# Design review: a helical minibinder for YhbY

## The starting design and its binding face

The target was the RNA-binding protein YhbY from Escherichia coli, and the starting design was a 63-residue minibinder.

Target sequence: MNLSTKQKQHLKGLAHPLKPVVLLGSNGLTEGVLAEIEQALEHHELIKVKIATEDRETKTLIVEAIVRETGACNVQVIGKTLVLYRPTKERKISLPR

Starting design: SSEAAERFARLFRRLMREFREEVEEAIRTTKDPEELEAFIERRMKFYMLLFGVIIRRYRRRAQ

Predicted structure:
């Protein structure tokens, strides 16, 4: 999904006070972690995922895999935190035009 | 089950096709051999990550 610069800025603002709801530990990306991310996206549409890896290359691969497998938009990556957005049919979050 | 094995095989073939297509496109468009090698290495690592996730799920169901 494609978001405009204005839409991403809006989502970054909404995401700022959020705490991560999914954490990836030493086992990295697993089917169980993907299931947690799916459930969180369905409930919240906008979430933070903490990716605790020591390797920047591994983090980049994990982020790409999450985006591919969930269809969510990568709103932002700051340090070890990935901000994901995926609208549901309920459209809980309104995006600017 | 044989149905789970068939689903796994279809997903595996799809991912292998996608990897091949990415490599073929990179060969057509990348002139610098070092850039091409680096790109292929990154894509191979990405697909190995995905296969690891898929294989782990399949092994759990086989137990």
């Amino acid at each position: 999904m494609n978001l405009s610069t204005k839409q991403k800025q809006h989502l970054k603002g909404l995401a700022h006070p959020l705490k991560p709801v999914v954490l990836l530990g030493s086992n990295g990306l697993t089917e169980g972690v993907l299931a947690e991310i799916e459930q969180a996206l369905e409930h919240h549409e906008l979430i933070k995922v903490k990716i605790a890896t020591e390797d920047r290359e591994t983090k980049t691969l994990i982020v790409e895999a999450i985006v591919r497998e969930t269809g969510a938009c990568n709103v932002q990556v700051i340090g070890k935190t990935l901000v994901l957005y995926r609208p549901t049919k309920e459209r809980k979050i309104s995006l600017p035009r | 089950s044989s149905e789970a094995a068939e689903r796994f095989a279809r997903l595996f073939r799809r991912l292998m096709r996608e990897f091949r297509e990415e490599v073929e496109e990179a060969i057509r468009t990348t002139k610098d051999p070092e850039e091409l090698e680096a790109f292929i290495e990154r894509r191979m690592k990405f697909y190995m990550l995905l296969f690891g996730v898929i294989i782990r799920r399949y092994r759990r169901r086989a137990q």

All structures described here, and every gain, loss or lack of change, were computed rather than measured.

The binder lay with its second helix across a mostly helical surface of YhbY. Binder Phe46, Leu49 and Leu50 rested on the target helix that carries Leu61, Ile62, Glu64, Ala65, Arg68 and Glu69. Further along, binder Val53 met the target's loop residues Leu29 and Thr30 and the adjoining Glu31.

Salt bridges bordered this nonpolar strip, joining binder Arg43 to target Glu64, binder Lys45 to target Glu57, and binder Arg57 to target Glu31. The binder's first helix supplied another, from Glu18 to target Arg68. Each step below was made on the incumbent, the best design up to that point, and judged against it.

## The nonpolar strip of the second helix

Step 1 was p.Val53Lys, and the modelled interaction got weaker. Valine had sat against target Leu29, Thr30 and Glu31, whereas the lysine variant could not be placed reliably. Even with a glutamate nearby, a charged side chain probably suited this partly nonpolar site poorly. The starting design remained the incumbent.

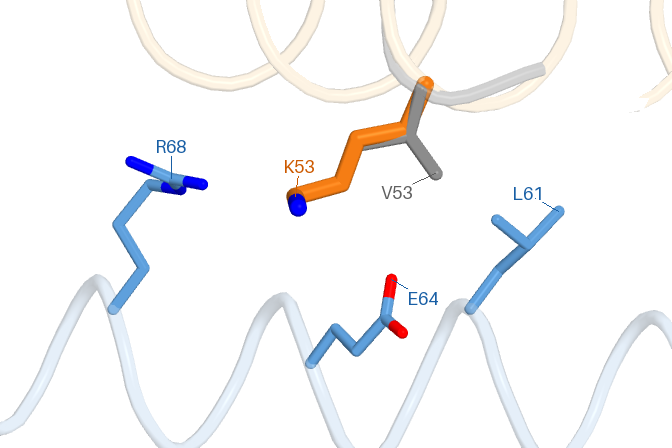
The p.Val53Lys site with the old binder laid onto the new pose, showing the old side chain in gray, the new one in orange, and target Leu61, Glu64 and Arg68 in blue. These views use one predicted model apiece and draw its polar contacts as dashes; the text follows the consensus of the predictions, so the two can differ.

Step 2, p.Val53Leu, made the modelled interaction stronger. Leucine kept the contacts with target Leu29 and Thr30 and reached Leu34 in place of Glu31. Elsewhere, binder Arg57 gained a salt bridge to target Glu69, while binder Phe46 lost touch with target Arg68. The extra carbon plausibly let the side chain settle against a more hydrophobic partner. This design became the incumbent.

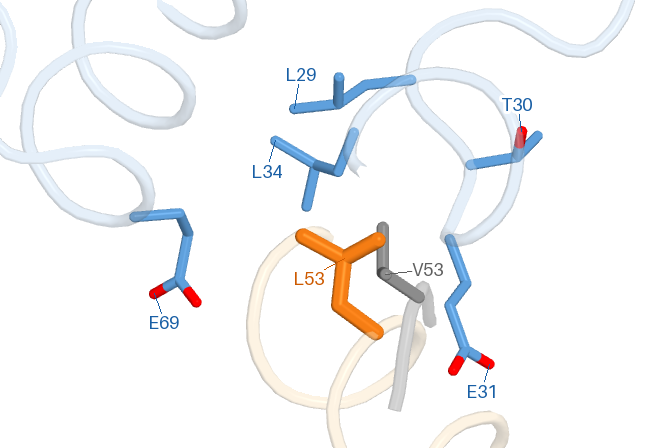
The p.Val53Leu mutation among target Leu29, Thr30, Glu31, Leu34 and Glu69.

With p.Phe46Tyr in step 3, the modelled interaction got slightly stronger. Both rings lay against target Glu64 and Ala65, so the contacts did not explain the small gain, although a hydroxyl may be comfortable at the polar edge of this patch. Tyr46 was carried forward.

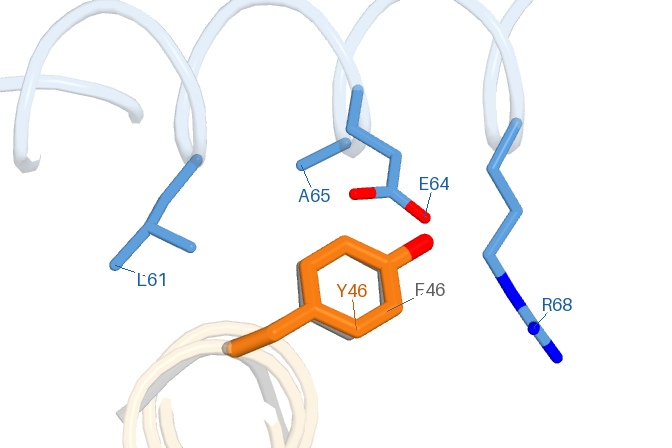
The p.Phe46Tyr mutation beside target Leu61, Glu64, Ala65 and Arg68.

## The first helix and the region around the target loop

Step 4 introduced p.Val23Ala, which left the modelled interaction about the same. Neither valine nor alanine at this first-helix position held a lasting contact with YhbY. Binder Lys45 picked up a contact with target Leu61 to no evident benefit, and the mutation was not kept.

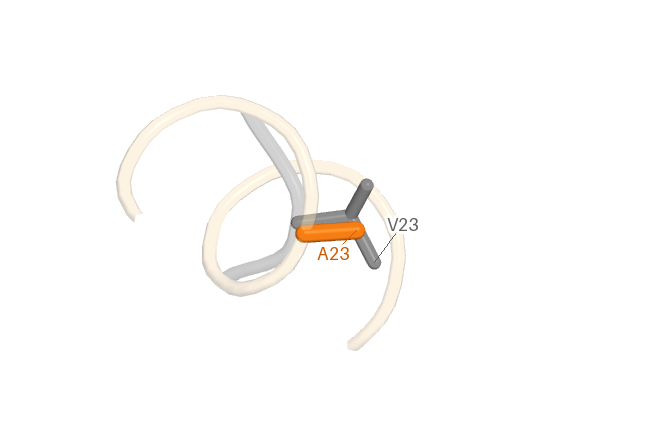
The p.Val23Ala site, with no target residue near enough to be drawn.

After p.Ile54Arg in step 5, the modelled interaction was essentially unchanged. Isoleucine had made no persistent contact; arginine formed a salt bridge with target Glu69 but also approached the positive Arg68, so attraction and repulsion may have offset each other. Binder Lys45 and Arg60 gained contacts with target Leu61 and Glu31, respectively, while binder Leu53 lost target Leu34. The incumbent stood.

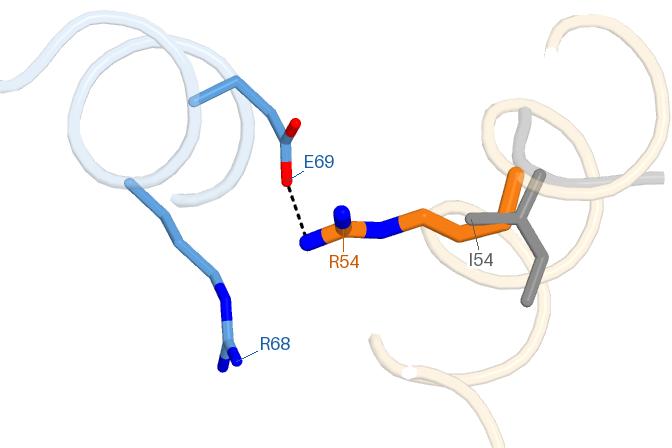
The p.Ile54Arg mutation next to target Arg68 and Glu69.

Step 6 tested p.Leu53Phe, and the modelled interaction got much weaker. Leucine had fitted against target Leu29, Thr30 and Leu34, but phenylalanine yielded no dependable binding arrangement. Taken with the valine and lysine results, this suggested a site that favored a medium-sized aliphatic chain and had little room for a rigid ring. Leu53 stayed.

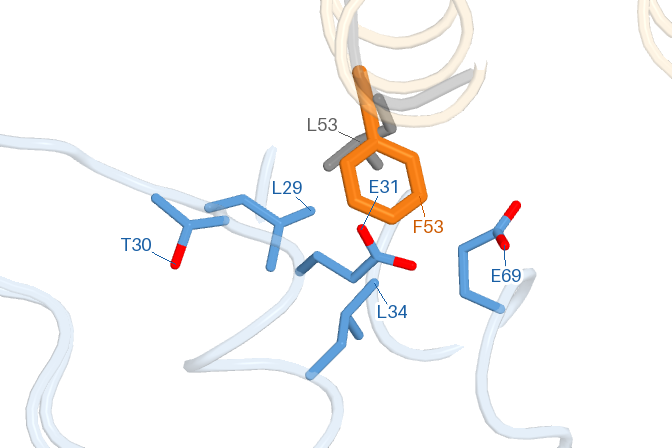
The p.Leu53Phe mutation with target Leu29, Thr30, Glu31, Leu34 and Glu69.

Step 7 combined p.Glu21Arg + p.Ile54Val + p.Arg61Ala, and the modelled interaction held level. None of these positions engaged the target consistently, before or after. Binder Tyr46 gained a contact with target Leu61, and binder Arg14 no longer sat near the like charge of target Arg68, but these shifts brought no net advantage. All three mutations were set aside.

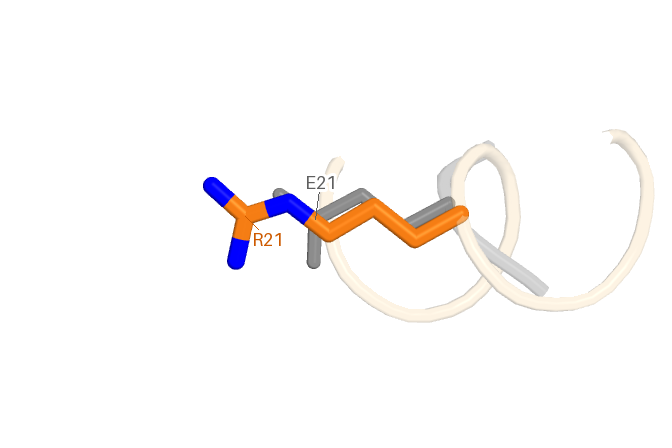
The p.Glu21Arg site, with no target residue within drawing range.

## The central patch and its charged borders

In step 8, p.Tyr46Val left the modelled interaction far weaker. The tyrosine ring had covered target Glu64 and Ala65, and with valine the binder's position became uncertain. Since phenylalanine had also served here, the likely cause was the loss of a broad aromatic surface; valine's low helix propensity may have added to it. Tyr46 was retained.

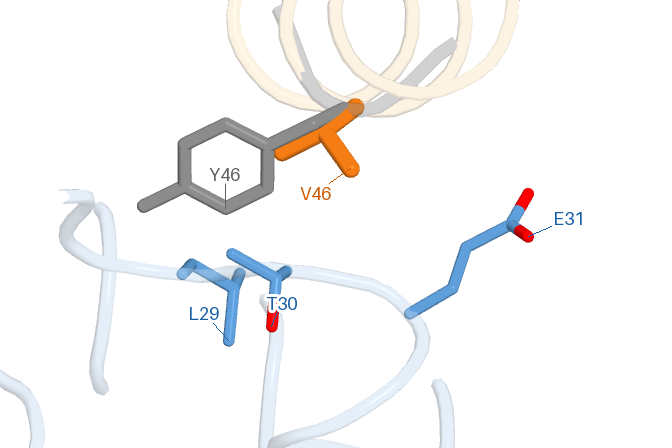
The p.Tyr46Val site, with the old binder overlaid on the new pose and target Leu29, Thr30 and Glu31 drawn.

Step 9, p.Arg57Lys, made no appreciable difference to the modelled interaction. Arginine had bridged target Glu31 and Glu69, whereas lysine kept only the packing and salt bridge with Glu31. Meanwhile, binder Arg56 gained a hydrogen bond to the backbone of target Leu29, and binder Lys45 and Arg60 came against target Leu61 and Glu31, respectively. Either positive residue seemed adequate, and the incumbent kept Arg57.

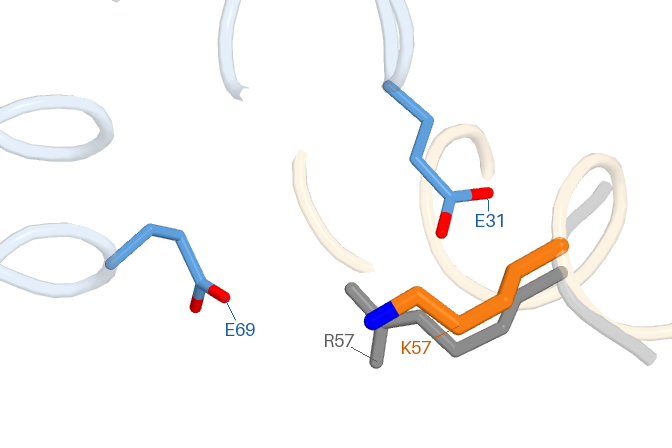
The p.Arg57Lys mutation near target Glu31 and Glu69.

Step 10 brought in p.Leu50Tyr, and the modelled interaction weakened sharply. Leucine had nestled against target Ala65 and Arg68; the tyrosine variant had no trustworthy placement. A side chain facing alanine lies close to the opposing helix, so a bulky ring with a polar tip may have held the surfaces apart. The mutation was dropped.

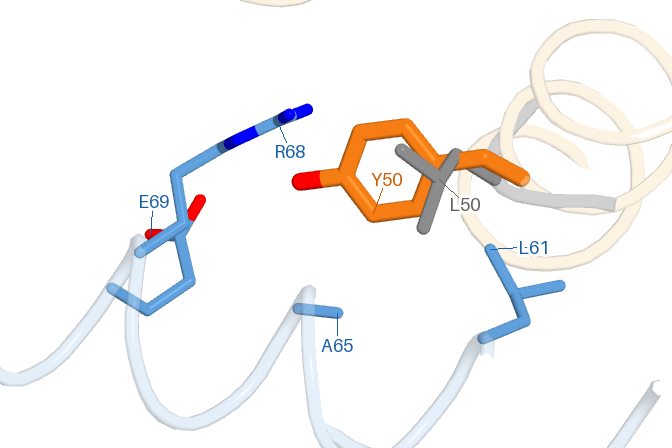
The p.Leu50Tyr site, with the old binder superimposed on the new pose alongside target Leu61, Ala65, Arg68 and Glu69.

With p.Arg42Thr in step 11, the modelled interaction became much weaker. Arginine had only grazed target Glu57 and Leu61, yet its replacement left the complex poorly defined. Such light contacts did not account for so large a loss. The incumbent was unchanged.

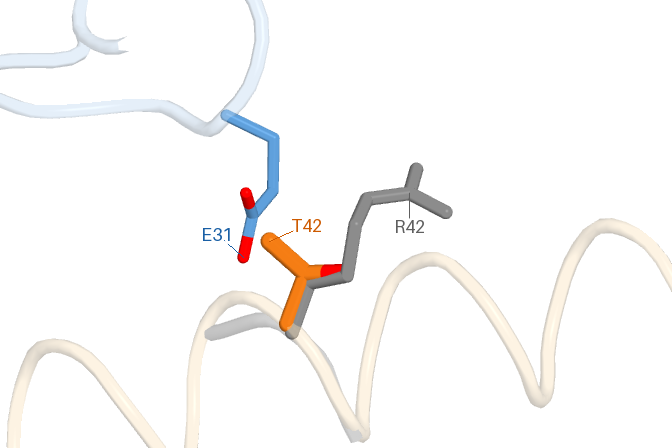
The p.Arg42Thr site, with the old binder laid onto the new pose and target Glu31 drawn.

## The polar rim and both binder helices

Step 12 combined p.Leu11Gly + p.Ile54Arg + p.Arg56Gln, and the modelled interaction got much stronger. Binder Arg56 had only brushed target Leu29, whereas Gln56 lay against target Glu31 and hydrogen-bonded to its backbone. Binder Arg54 again paired with target Glu69 close to Arg68, where isoleucine had made no lasting contact, and binder Leu53 added a contact with Glu69. Position 11 had no stable target contact as either leucine or glycine.

The glutamine amide offered a plausible anchor beside the target loop, and p.Ile54Arg alone had been neutral on the same incumbent. However, neither of the other mutations was tested separately, so the gain could be assigned only to the set. All three entered the new incumbent.

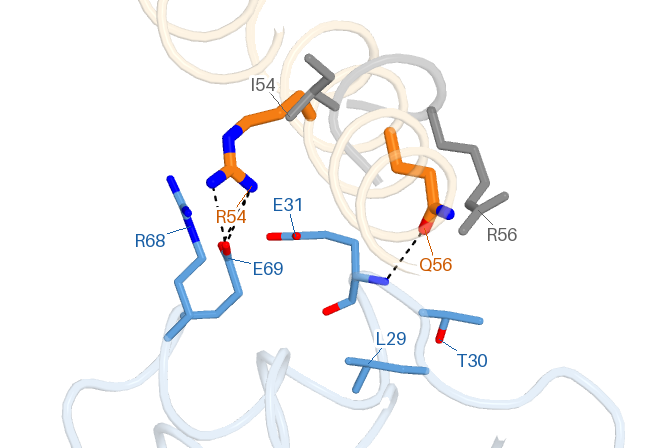
The p.Arg56Gln and p.Ile54Arg mutations with target Leu29, Thr30, Glu31, Arg68 and Glu69.

Step 13 combined p.Leu15Glu + p.Arg43Lys + p.Tyr46Val, giving a far weaker modelled interaction. Binder Leu15 had lightly touched target Arg68, while Glu15 sat near the like-charged Glu69. Binder Lys43 preserved arginine's salt bridge to target Glu64 but came close to Arg68, and binder Val46 met target Leu61 and Glu64 instead of Glu64 and Ala65.

The surrounding contacts also shifted. Target Arg68 lost binder Glu18 and Leu50 and paired with binder Glu22, while binder Arg42 moved from target Glu57 to Leu61 and the Thr60 backbone. Step 8 made the valine a likely contributor, but charge repulsion could also have mattered. None of the three was kept.

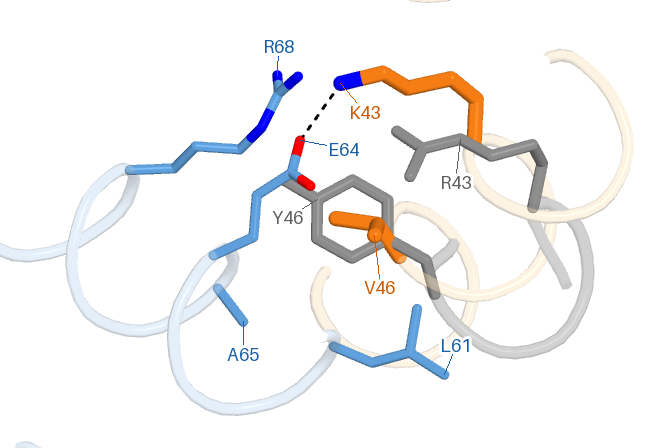
The p.Tyr46Val and p.Arg43Lys mutations with target Leu61, Glu64, Ala65 and Arg68.

Step 14 was p.Phe12Met, and the modelled interaction stayed about where it was. Neither side chain made sustained contact with YhbY, consistent with a position outside the binding face. Phe12 remained.

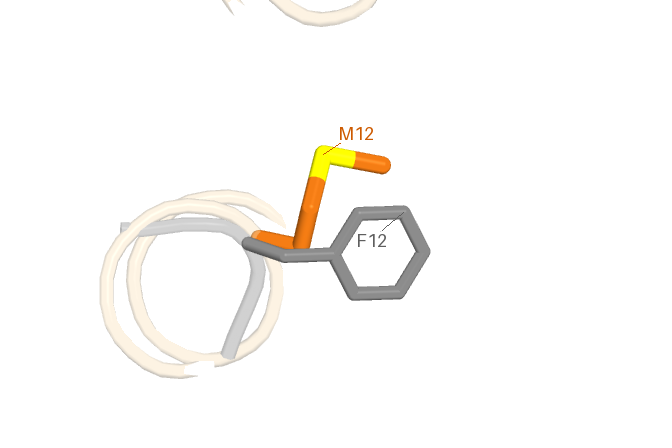
The p.Phe12Met site, with no target residue close enough to appear.

In step 15, p.Arg42Thr left the modelled interaction neither clearly stronger nor weaker. Arginine had rested against target Glu57, and threonine hydrogen-bonded to it instead, while binder Leu53 gained a contact with target Glu31. The same mutation had been very costly in step 11, so the additions from step 12 may have anchored the binder well enough to tolerate it. The incumbent kept Arg42.

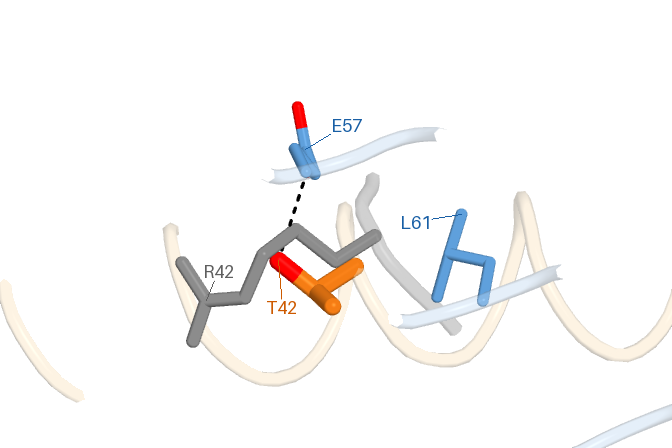
The p.Arg42Thr mutation beside target Glu57 and Leu61.

## The whole interface

The best design was the incumbent from step 12, carrying p.Leu11Gly + p.Phe46Tyr + p.Val53Leu + p.Ile54Arg + p.Arg56Gln. Its modelled interaction was much stronger than that of the starting design, and its interface was predicted with confidence.

Final design: SSEAAERFARGFRRLMREFREEVEEAIRTTKDPEELEAFIERRMKYYMLLFGLRIQRYRRRAQ

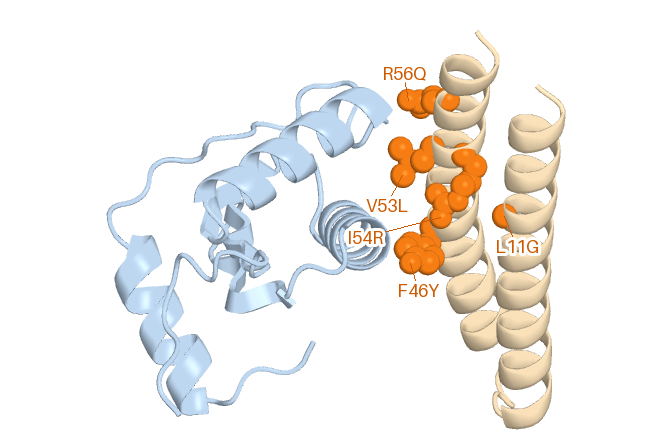
The final complex, with YhbY in pale blue, the binder in pale orange, and the side chains that differ from the start as orange spheres.

The predictions favored a helix presenting binder positions 46, 49, 50 and 53 to the surface between target Ala65 and the Leu29 loop. Position 46 did best with an aromatic ring, tyrosine slightly ahead of phenylalanine. Leucine was preferred to tyrosine at 50, and to valine, lysine and phenylalanine at 53. Leu49 covered target Ile62 and Ala65 but was never varied.

Around that core, the favored design paired binder Glu18 with target Arg68 and binder Arg43 with target Glu64, and either arginine or lysine at 57 served opposite target Glu31. Binder Gln56, Arg54 and Gly11 were supported as a group, while the need for Arg42 depended on the rest of the sequence. The predictions argued against a small branched residue at 46, a ring at 50 or 53, a positive charge at 53 and, less certainly, new like charges near target Arg68 and Glu69 without a compensating partner.